# Mutating a nanobody against an OcyC11-like toxin

This site asks a binder to handle two kinds of chemistry at once. Exposed aliphatic and aromatic side chains offer surface to bury, while nearby acids, arginines and backbone groups need polar partners if they are to give up their water. The target is venom toxin OcyC11-like isoform X1 from the barnacle Amphibalanus amphitrite, and the binder is a 113-residue nanobody.

Target sequence: MAAHRCCTGPLPLLLLGLLLSWVPLCHGAAWTRPATVHPGREGECYVSEDDVDVPGGIYLKPGQDYYRSPAACEVFKCRESSRGLELSFSSCGVLIPSEGCTLVSDDSVNYPHCCPEIRCTGSRRC

Starting nanobody: DVQLVESGGGLVQPGGSLRLSCAASESFLSRYNMAWYRQGPGEQRELVAVIAMDGSTQYADSVKGRFTISRDNAKNMVYLLMSNLRPEDTAVYYCNRYAGRPWGQGTQVTVSS

Predicted starting complex, target first:
Amino acid sequence: MAAHRCCTGPLPLLLLGLLLSWVPLCHGAAWTRPATVHPGREGECYVSEDDVDVPGGIYLKPGQDYYRSPAACEVFKCRESSRGLELSFSSCGVLIPSEGCTLVSDDSVNYPHCCPEIRCTGSRRC
Amino acid sequence: DVQLVESGGGLVQPGGSLRLSCAASESFLSRYNMAWYRQGPGEQRELVAVIAMDGSTQYADSVKGRFTISRDNAKNMVYLLMSNLRPEDTAVYYCNRYAGRPWGQGTQVTVSS
Repeated sequence: MAAHRCCTGPLPLLLLGLLLSWVPLCHGAAWTRPATVHPGREGECYVSEDDVDVPGGIYLKPGQDYYRSPAACEVFKCRESSRGLELSFSSCGVLIPSEGCTLVSDDSVNYPHCCPEIRCTGSRRC
Repeated sequence: DVQLVESGGGLVQPGGSLRLSCAASESFLSRYNMAWYRQGPGEQRELVAVIAMDGSTQYADSVKGRFTISRDNAKNMVYLLMSNLRPEDTAVYYCNRYAGRPWGQGTQVTVSS
């Protein structure tokens, strides 16, 4: 619910029918793709070691989530859909604090609650 | 088995330039925002630059105008071009996807007069 208004800039309202600004990408990398399925484990989503830091990768059953905390604030989800078995990925938006601001996060919890927030001195809130 | 491999560090005079390289797989680069981090002596690792999946970039204030992050999908590389280097830029530089994970060895950049 809390919007990071620094990411959208104070630009002319869309009420004027003008698209005068780009919206900064405050959303993290996210995707949904058909799952990679390995022989002998046809009912499971394979998540490669390139995607997680686990030798040989991991396998997720449909309905299973894999949270990477505390190493990363991310989640992989394996789900069945009408199109077949799918793997999805979600992560936090990119934040680099400006002068007078810092990043604050709690790495001990799972996505999205581990996502960093910008905290600034004074009343500036980004 | 694909790893992120940093290279290109070295000793350079103040005001000099270096280009750091990060080799990664094509599938990895297409799925993640990529970042350079650095850690100076006795300091915590800090985010330096990010290049998002859509190609947009963001920089720490301390490096804006001097550093440029880029990617070359044909070569499966992410780069950090560092110009007008200062002694304060001395650090081990790490490439990773944004959101952290166990770190590699990095590449040492030393700026010394």

However plausible they look, all structures and binding effects here are computed, not measured. Numbering is sequential along each chain and follows no antibody scheme. Target residues are labelled as such, and all others belong to the binder. A script picks the mutations and applies them to the parent, the best design so far.

## F28Y/R31Y/V50L

In CDR1, F28 rests on target D50, and R31 lies against target W31 and R33 while forming a salt bridge with target D51. In CDR2, V50 covers target V94 and I96. With these mutations, interaction with the target is predicted to be disfavoured.

Both tyrosines preserve the packing, but the salt bridge is gone. L50 loses target I96, and N33 loses target V94, so the larger leucine may fit this patch poorly.

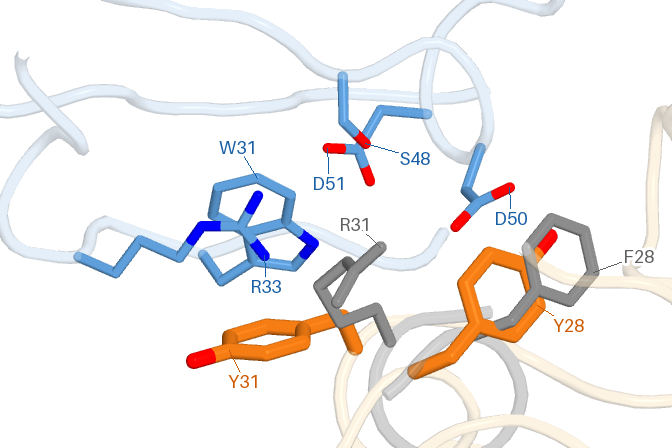
R31Y and F28Y, with old side chains in gray and new ones in orange, beside target W31, R33, D50 and D51 in blue. Each close-up shows one of several predicted models, with close polar atoms joined by dashes; only those that persist from model to model count as bonds in the text.

## F28P/Y32F/G100S

F28 touches target D50, Y32 meets target F89 and hydrogen-bonds to target D51, and G100 in CDR3 has no stable partner. This variant is expected to surpass the parent in binding, and it becomes the new parent.

P28 leaves the interface, F32 keeps only the packing, and S100 grazes target R68, A71 and A72. S27 now lies against target D50, while V2 releases it. Proline may reshape CDR1 usefully, though its effect is not isolated.

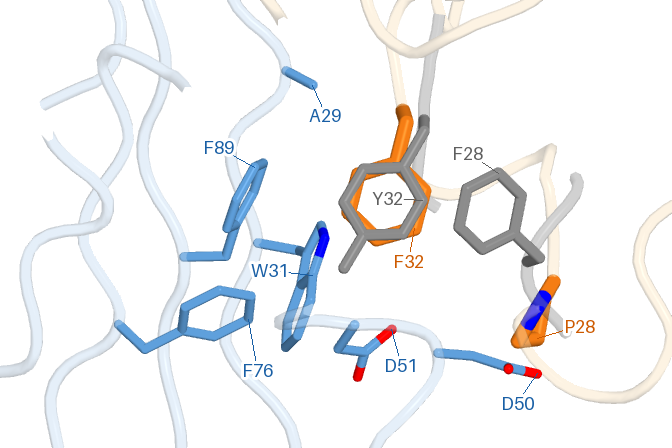
Y32F and F28P near target D50, D51, F76 and F89.

## R31N/F32L/M53F/S100G

R31 contacts target W31 and R33, F32 meets target F89, M53 in CDR2 covers target A29 and W31, and S100 skims the loop around target A71. Benchmarked against the parent, the variant ranks far lower for predicted binding.

No reliable pose emerges. Changing three residues around target W31 and F89 may disrupt their shared packing.

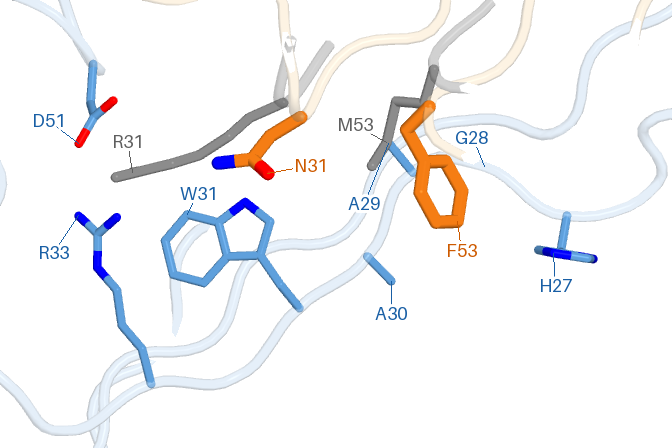
R31N and M53F near target A29, W31, R33 and D51.

## M53F/Y59I/R101A

M53 spans target A29 and W31, and Y59 in CDR2 brushes target I96. R101 in CDR3 rests on target A71 and shares a backbone hydrogen bond with it. In this variant, binding is predicted to be disfavoured.

F53 loses target W31, I59 remains peripheral, and A101 keeps only the backbone bond. Framework D61 also loses its bond to the backbone of target E99. A rigid ring may follow this surface less well than flexible methionine.

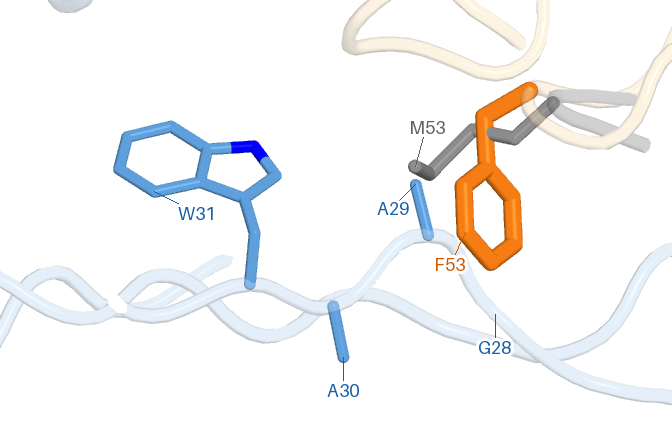
M53F beside target G28, A29, A30 and W31.

## N33L/D54L/Y98F/R101S

N33 in CDR1 touches target A29 and V94, while D54 in CDR2 has no regular partner. Y98 in CDR3 covers target V94 and bonds to the backbone of target L95, and R101 holds target A71. Given these mutations, the variant is expected to fall far short of the parent in binding.

Its placement is too uncertain to assign contacts. Stripping polar groups from three positions is one possible cause.

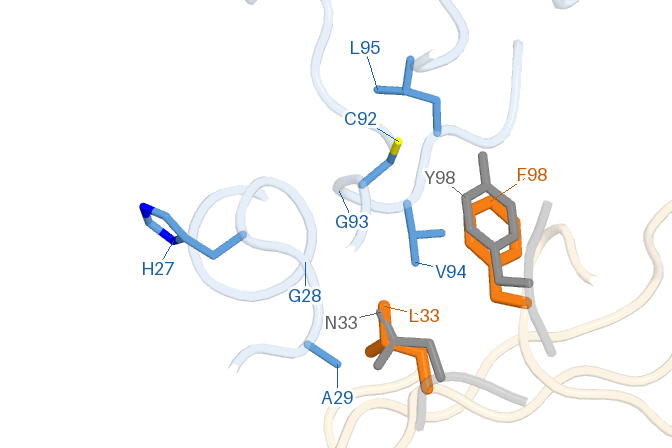
Y98F and N33L near target A29, V94 and L95.

## S27P/A52N/Y59D/R97Y

S27 in CDR1 hydrogen-bonds to target D50 and D51. In CDR2, A52 makes no lasting contact and Y59 grazes target I96. R97 in CDR3 pairs with target E74 and bonds to the backbone of target D51. Against the parent, the variant ranks much lower for computed binding.

There is no dependable pose. Proline lacks serine's hydrogen-bond donors and tyrosine lacks arginine's charge, so either could weaken recognition of the acidic patch.

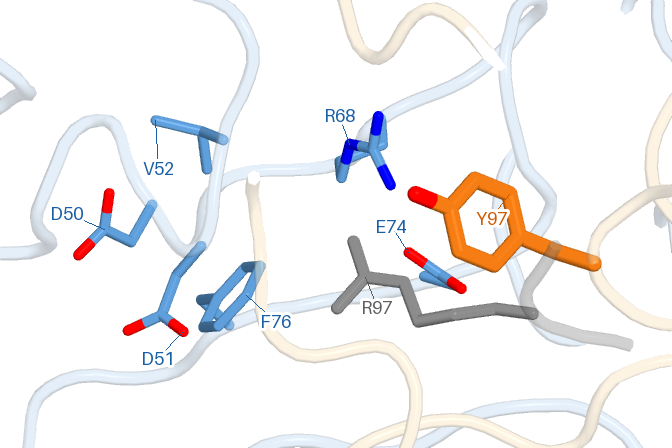
R97Y among target D51, R68, E74 and F76.

## R31M/N33Q/Q58L

R31 lies against target W31 and R33, N33 against target A29 and V94, and Q58 in CDR2 against target I96. Under these mutations, binding is predicted to be essentially unaffected, and the parent stays.

M31 keeps target W31 but gives up both packing and charge repulsion with target R33. Q33 leaves target V94 and bonds to the backbone of target C92, while L58 covers target V94 and I96. CDR3 also gains contacts, but gains and losses apparently cancel.

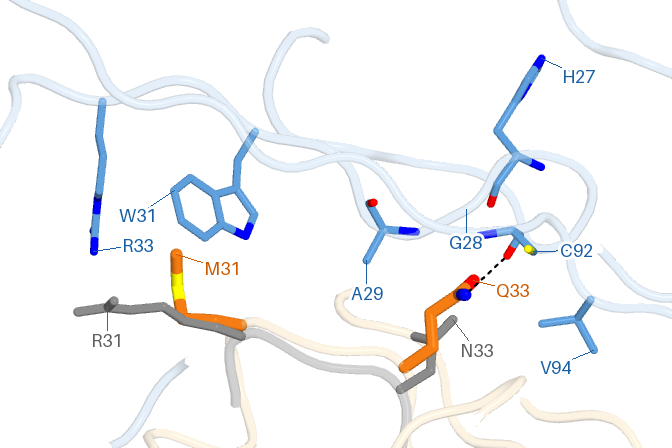
N33Q and R31M near target A29, W31, R33, C92 and V94.

## S27H/R31Y/S56L

S27 bonds to target D50 and D51, R31 contacts target W31 and R33, and S56 in CDR2 has no consistent partner. The variant is expected to fall short of the parent in binding.

H27 holds target D50 but loses the bond to target D51. Y31 preserves the packing, and L56 finds no partner. The lost bond may outweigh any relief from separating two positive charges.

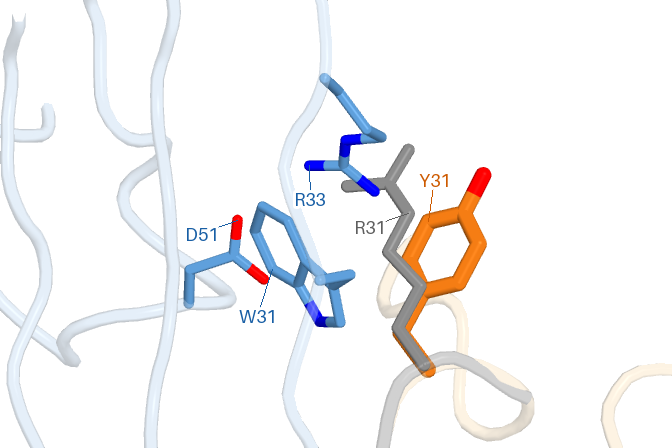
R31Y beside target W31, R33 and D51.

## R31K/N33T/Y98H

R31 sits on target W31 and R33. N33 and Y98 both touch target V94, with Y98 also bonding to the backbone of target L95. Compared with the parent, the variant ranks far lower for modelled binding.

The complex is too uncertain to interpret. Branched threonine and the smaller, more polar histidine may suit the surface around target V94 poorly.

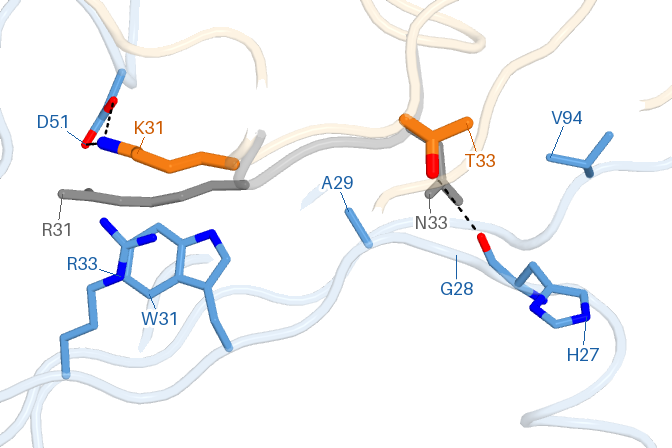
R31K and N33T near target A29, W31, R33 and V94.

## F32L/D54Y/Y98V

F32 meets target F89, D54 is unengaged, and Y98 contacts target V94 and L95. With these mutations, the interaction is predicted to be disfavoured.

L32 and V98 keep their packing partners, but the bond to target L95 disappears, as do those from D61 and R97 to the target backbone. Y54 reaches target P24 and A30, and S56 reaches target S21 and L25. These additions seem not to repay the lost hydrogen bonds.

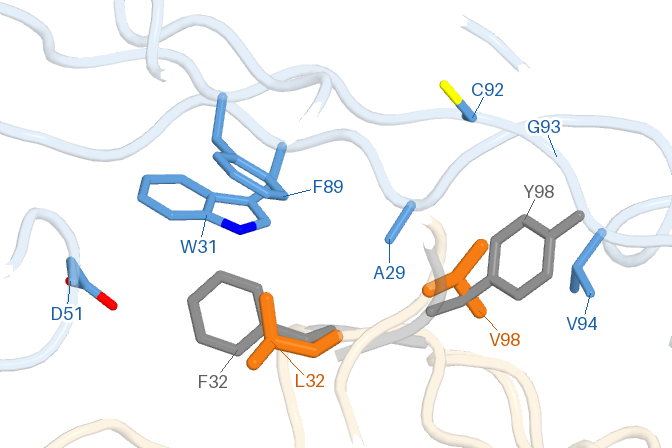
Y98V and F32L near target W31, F89 and V94.

## M53I/R97Q/A99R

M53 covers target A29 and W31, R97 engages target D51 and E74, and A99 in CDR3 skims target A71 through C73. The variant is expected to bind far less well than the parent.

It has no trustworthy pose. Glutamine cannot form the salt bridge, and an arginine two positions along appears to be no substitute.

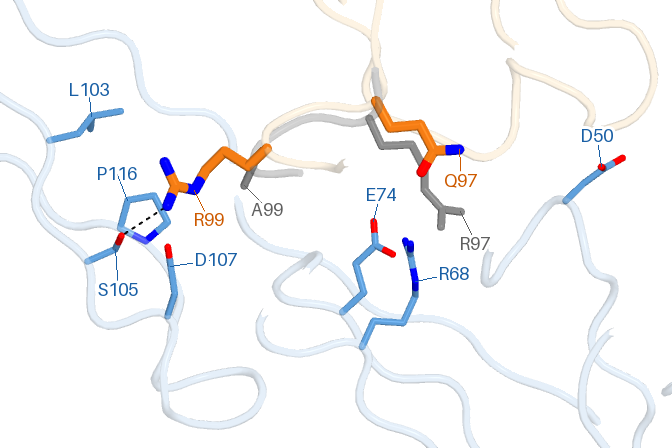
A99R and R97Q near target R68, E74, D107 and P116.

## N33S/Q58F/Y98F

N33 touches target A29 and V94, Q58 touches target I96, and Y98 contacts target V94 and the backbone of target L95. Benchmarked against the parent, the variant ranks about equally for predicted binding and is not carried forward.

S33 makes only glancing contact, while F58 spans target V94 and I96. F98 trades its hydrogen bond for broader packing over target G93 through L95 and P116. Extra nonpolar burial may offset the losses, and the Y98 hydroxyl looks dispensable in this combination.

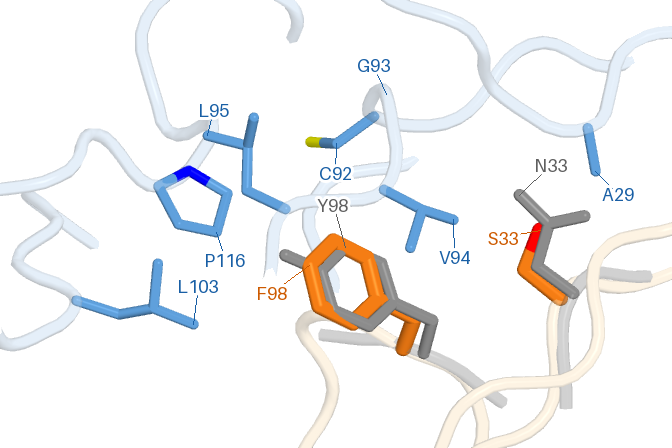
Y98F and N33S near target A29, V94, L95 and P116.

## S27T/R97L/R101F

S27 bonds to target D50 and D51, R97 pairs with target E74, and R101 holds target A71. In this variant, binding is predicted to be strongly disfavoured.

New contacts cannot be assigned reliably. Replacing both arginines with hydrocarbon probably makes CDR3 a poor match for the target's acids.

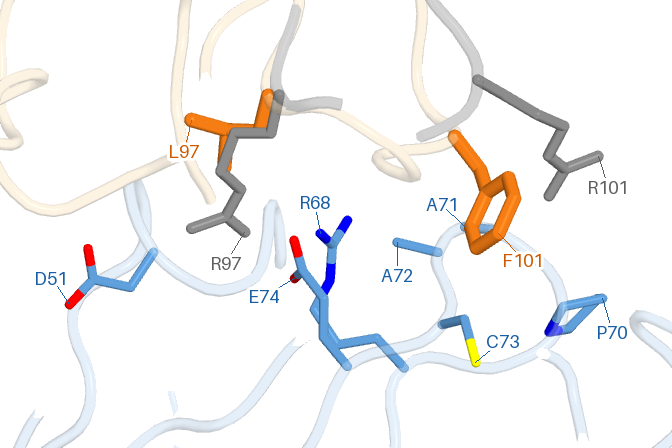
R101F and R97L, overlaid on the parent's pose, near target D51, R68, A71 and E74.

## N33T/Q58F/R97W

N33 meets target A29 and V94, Q58 meets target I96, and R97 engages target D51 and E74. Given these mutations, binding is expected to fall far below the parent's.

No convincing pose results. Q58F was tolerated earlier, so suspicion falls on the lost arginine or on T33, both seen in other large losses.

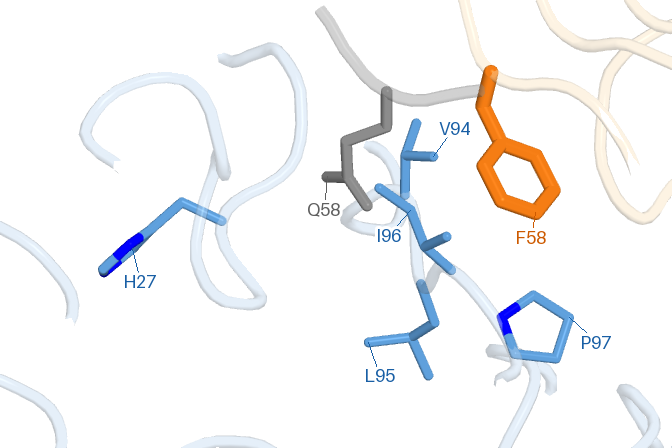
Q58F beside target H27, V94 and I96.

## R31Y/A99L/R101T

R31 rests on target W31 and the similarly charged target R33. A99 grazes target A71 through C73, and R101 bonds to target A71 through the backbone. Against the parent, the variant ranks higher for predicted binding and replaces it.

Y31 keeps the packing and hydrogen-bonds to target R33, while L99 reaches target L103 and P116. T101 bonds to target R68 and A71, S100 bonds to target R68, and P102 meets target D53. Since R31Y also appears in two losing variants, the gain may depend on the better-seated CDR3.

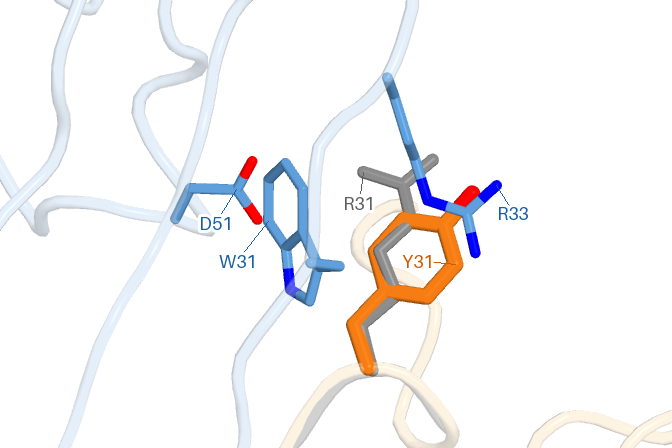
R31Y with target W31, R33 and D51.

## E26D/F32Y/Q58F/T101R

E26 in CDR1 contacts target D50 despite their like charges, and F32 meets target F89. Q58 now bonds to the backbone of target V94 and touches target I96, while T101 bonds to target R68 and A71. Under these mutations, binding is predicted to be favoured, and all are kept.

D26 loses direct contact but stays near target D50. Y32 regains its bond to target D51, and F58 covers target H27, V94 and I96. R101 bonds to the backbones of target P70 and A71 and forms a salt bridge with target D107. Together these plausibly outweigh the loss of the Y31 bond to target R33 and the P102 contact.

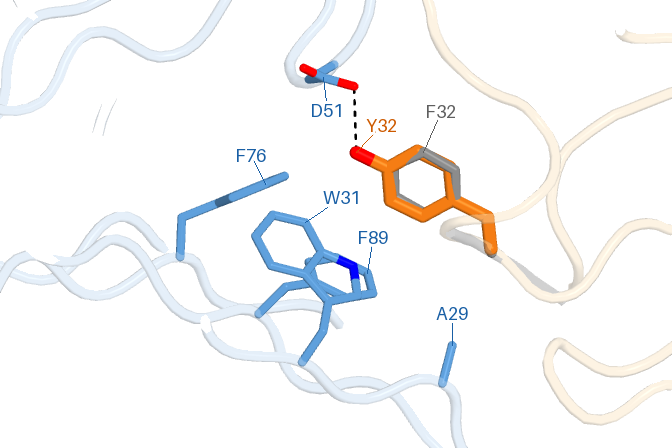
F32Y among target W31, D51, F76 and F89.

## The resulting design

The best design overall is E26D/F28P/R31Y/Q58F/A99L/G100S, with Y32 and R101 restored. Its predicted binding is far better than the starting design's, and its interface is modelled with confidence.

Final sequence: DVQLVESGGGLVQPGGSLRLSCAASDSPLSYYNMAWYRQGPGEQRELVAVIAMDGSTFYADSVKGRFTISRDNAKNMVYLLMSNLRPEDTAVYYCNRYLSRPWGQGTQVTVSS

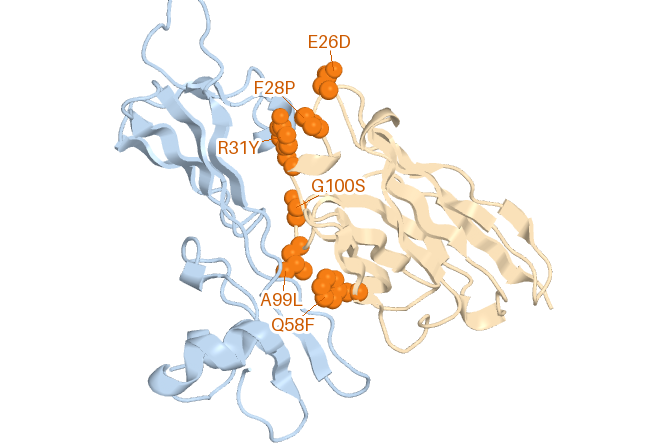
The final complex, with the target in pale blue, the binder in pale orange and side chains that differ from the start as orange spheres.

## What this target wants

Every variant combines mutations, so preferences at single positions are inferences. At the acidic patch, the predictions most consistently favour R97 opposite target E74: every variant replacing it fares far worse. They also favour small, hydrogen-bonding S27 beside target D50 and D51, and an aromatic ring at position 32 against target F89.

On the nonpolar surfaces, they favour L47, V50, F58 and an aromatic residue at 98 around target V94 and I96, flexible M53 over target A29 and W31, and L99 against target P116. Y31 suits target W31 and R33 in some combinations. In CDR3, S100 and R101 provide polar partners for target R68 and D107.

The predictions argue against removing the charge at binder position 97, replacing S27 or M53, or placing leucine at 32 or threonine or leucine at 33. They also discourage trading established hydrogen bonds to the target backbone for extra contacts at the rim.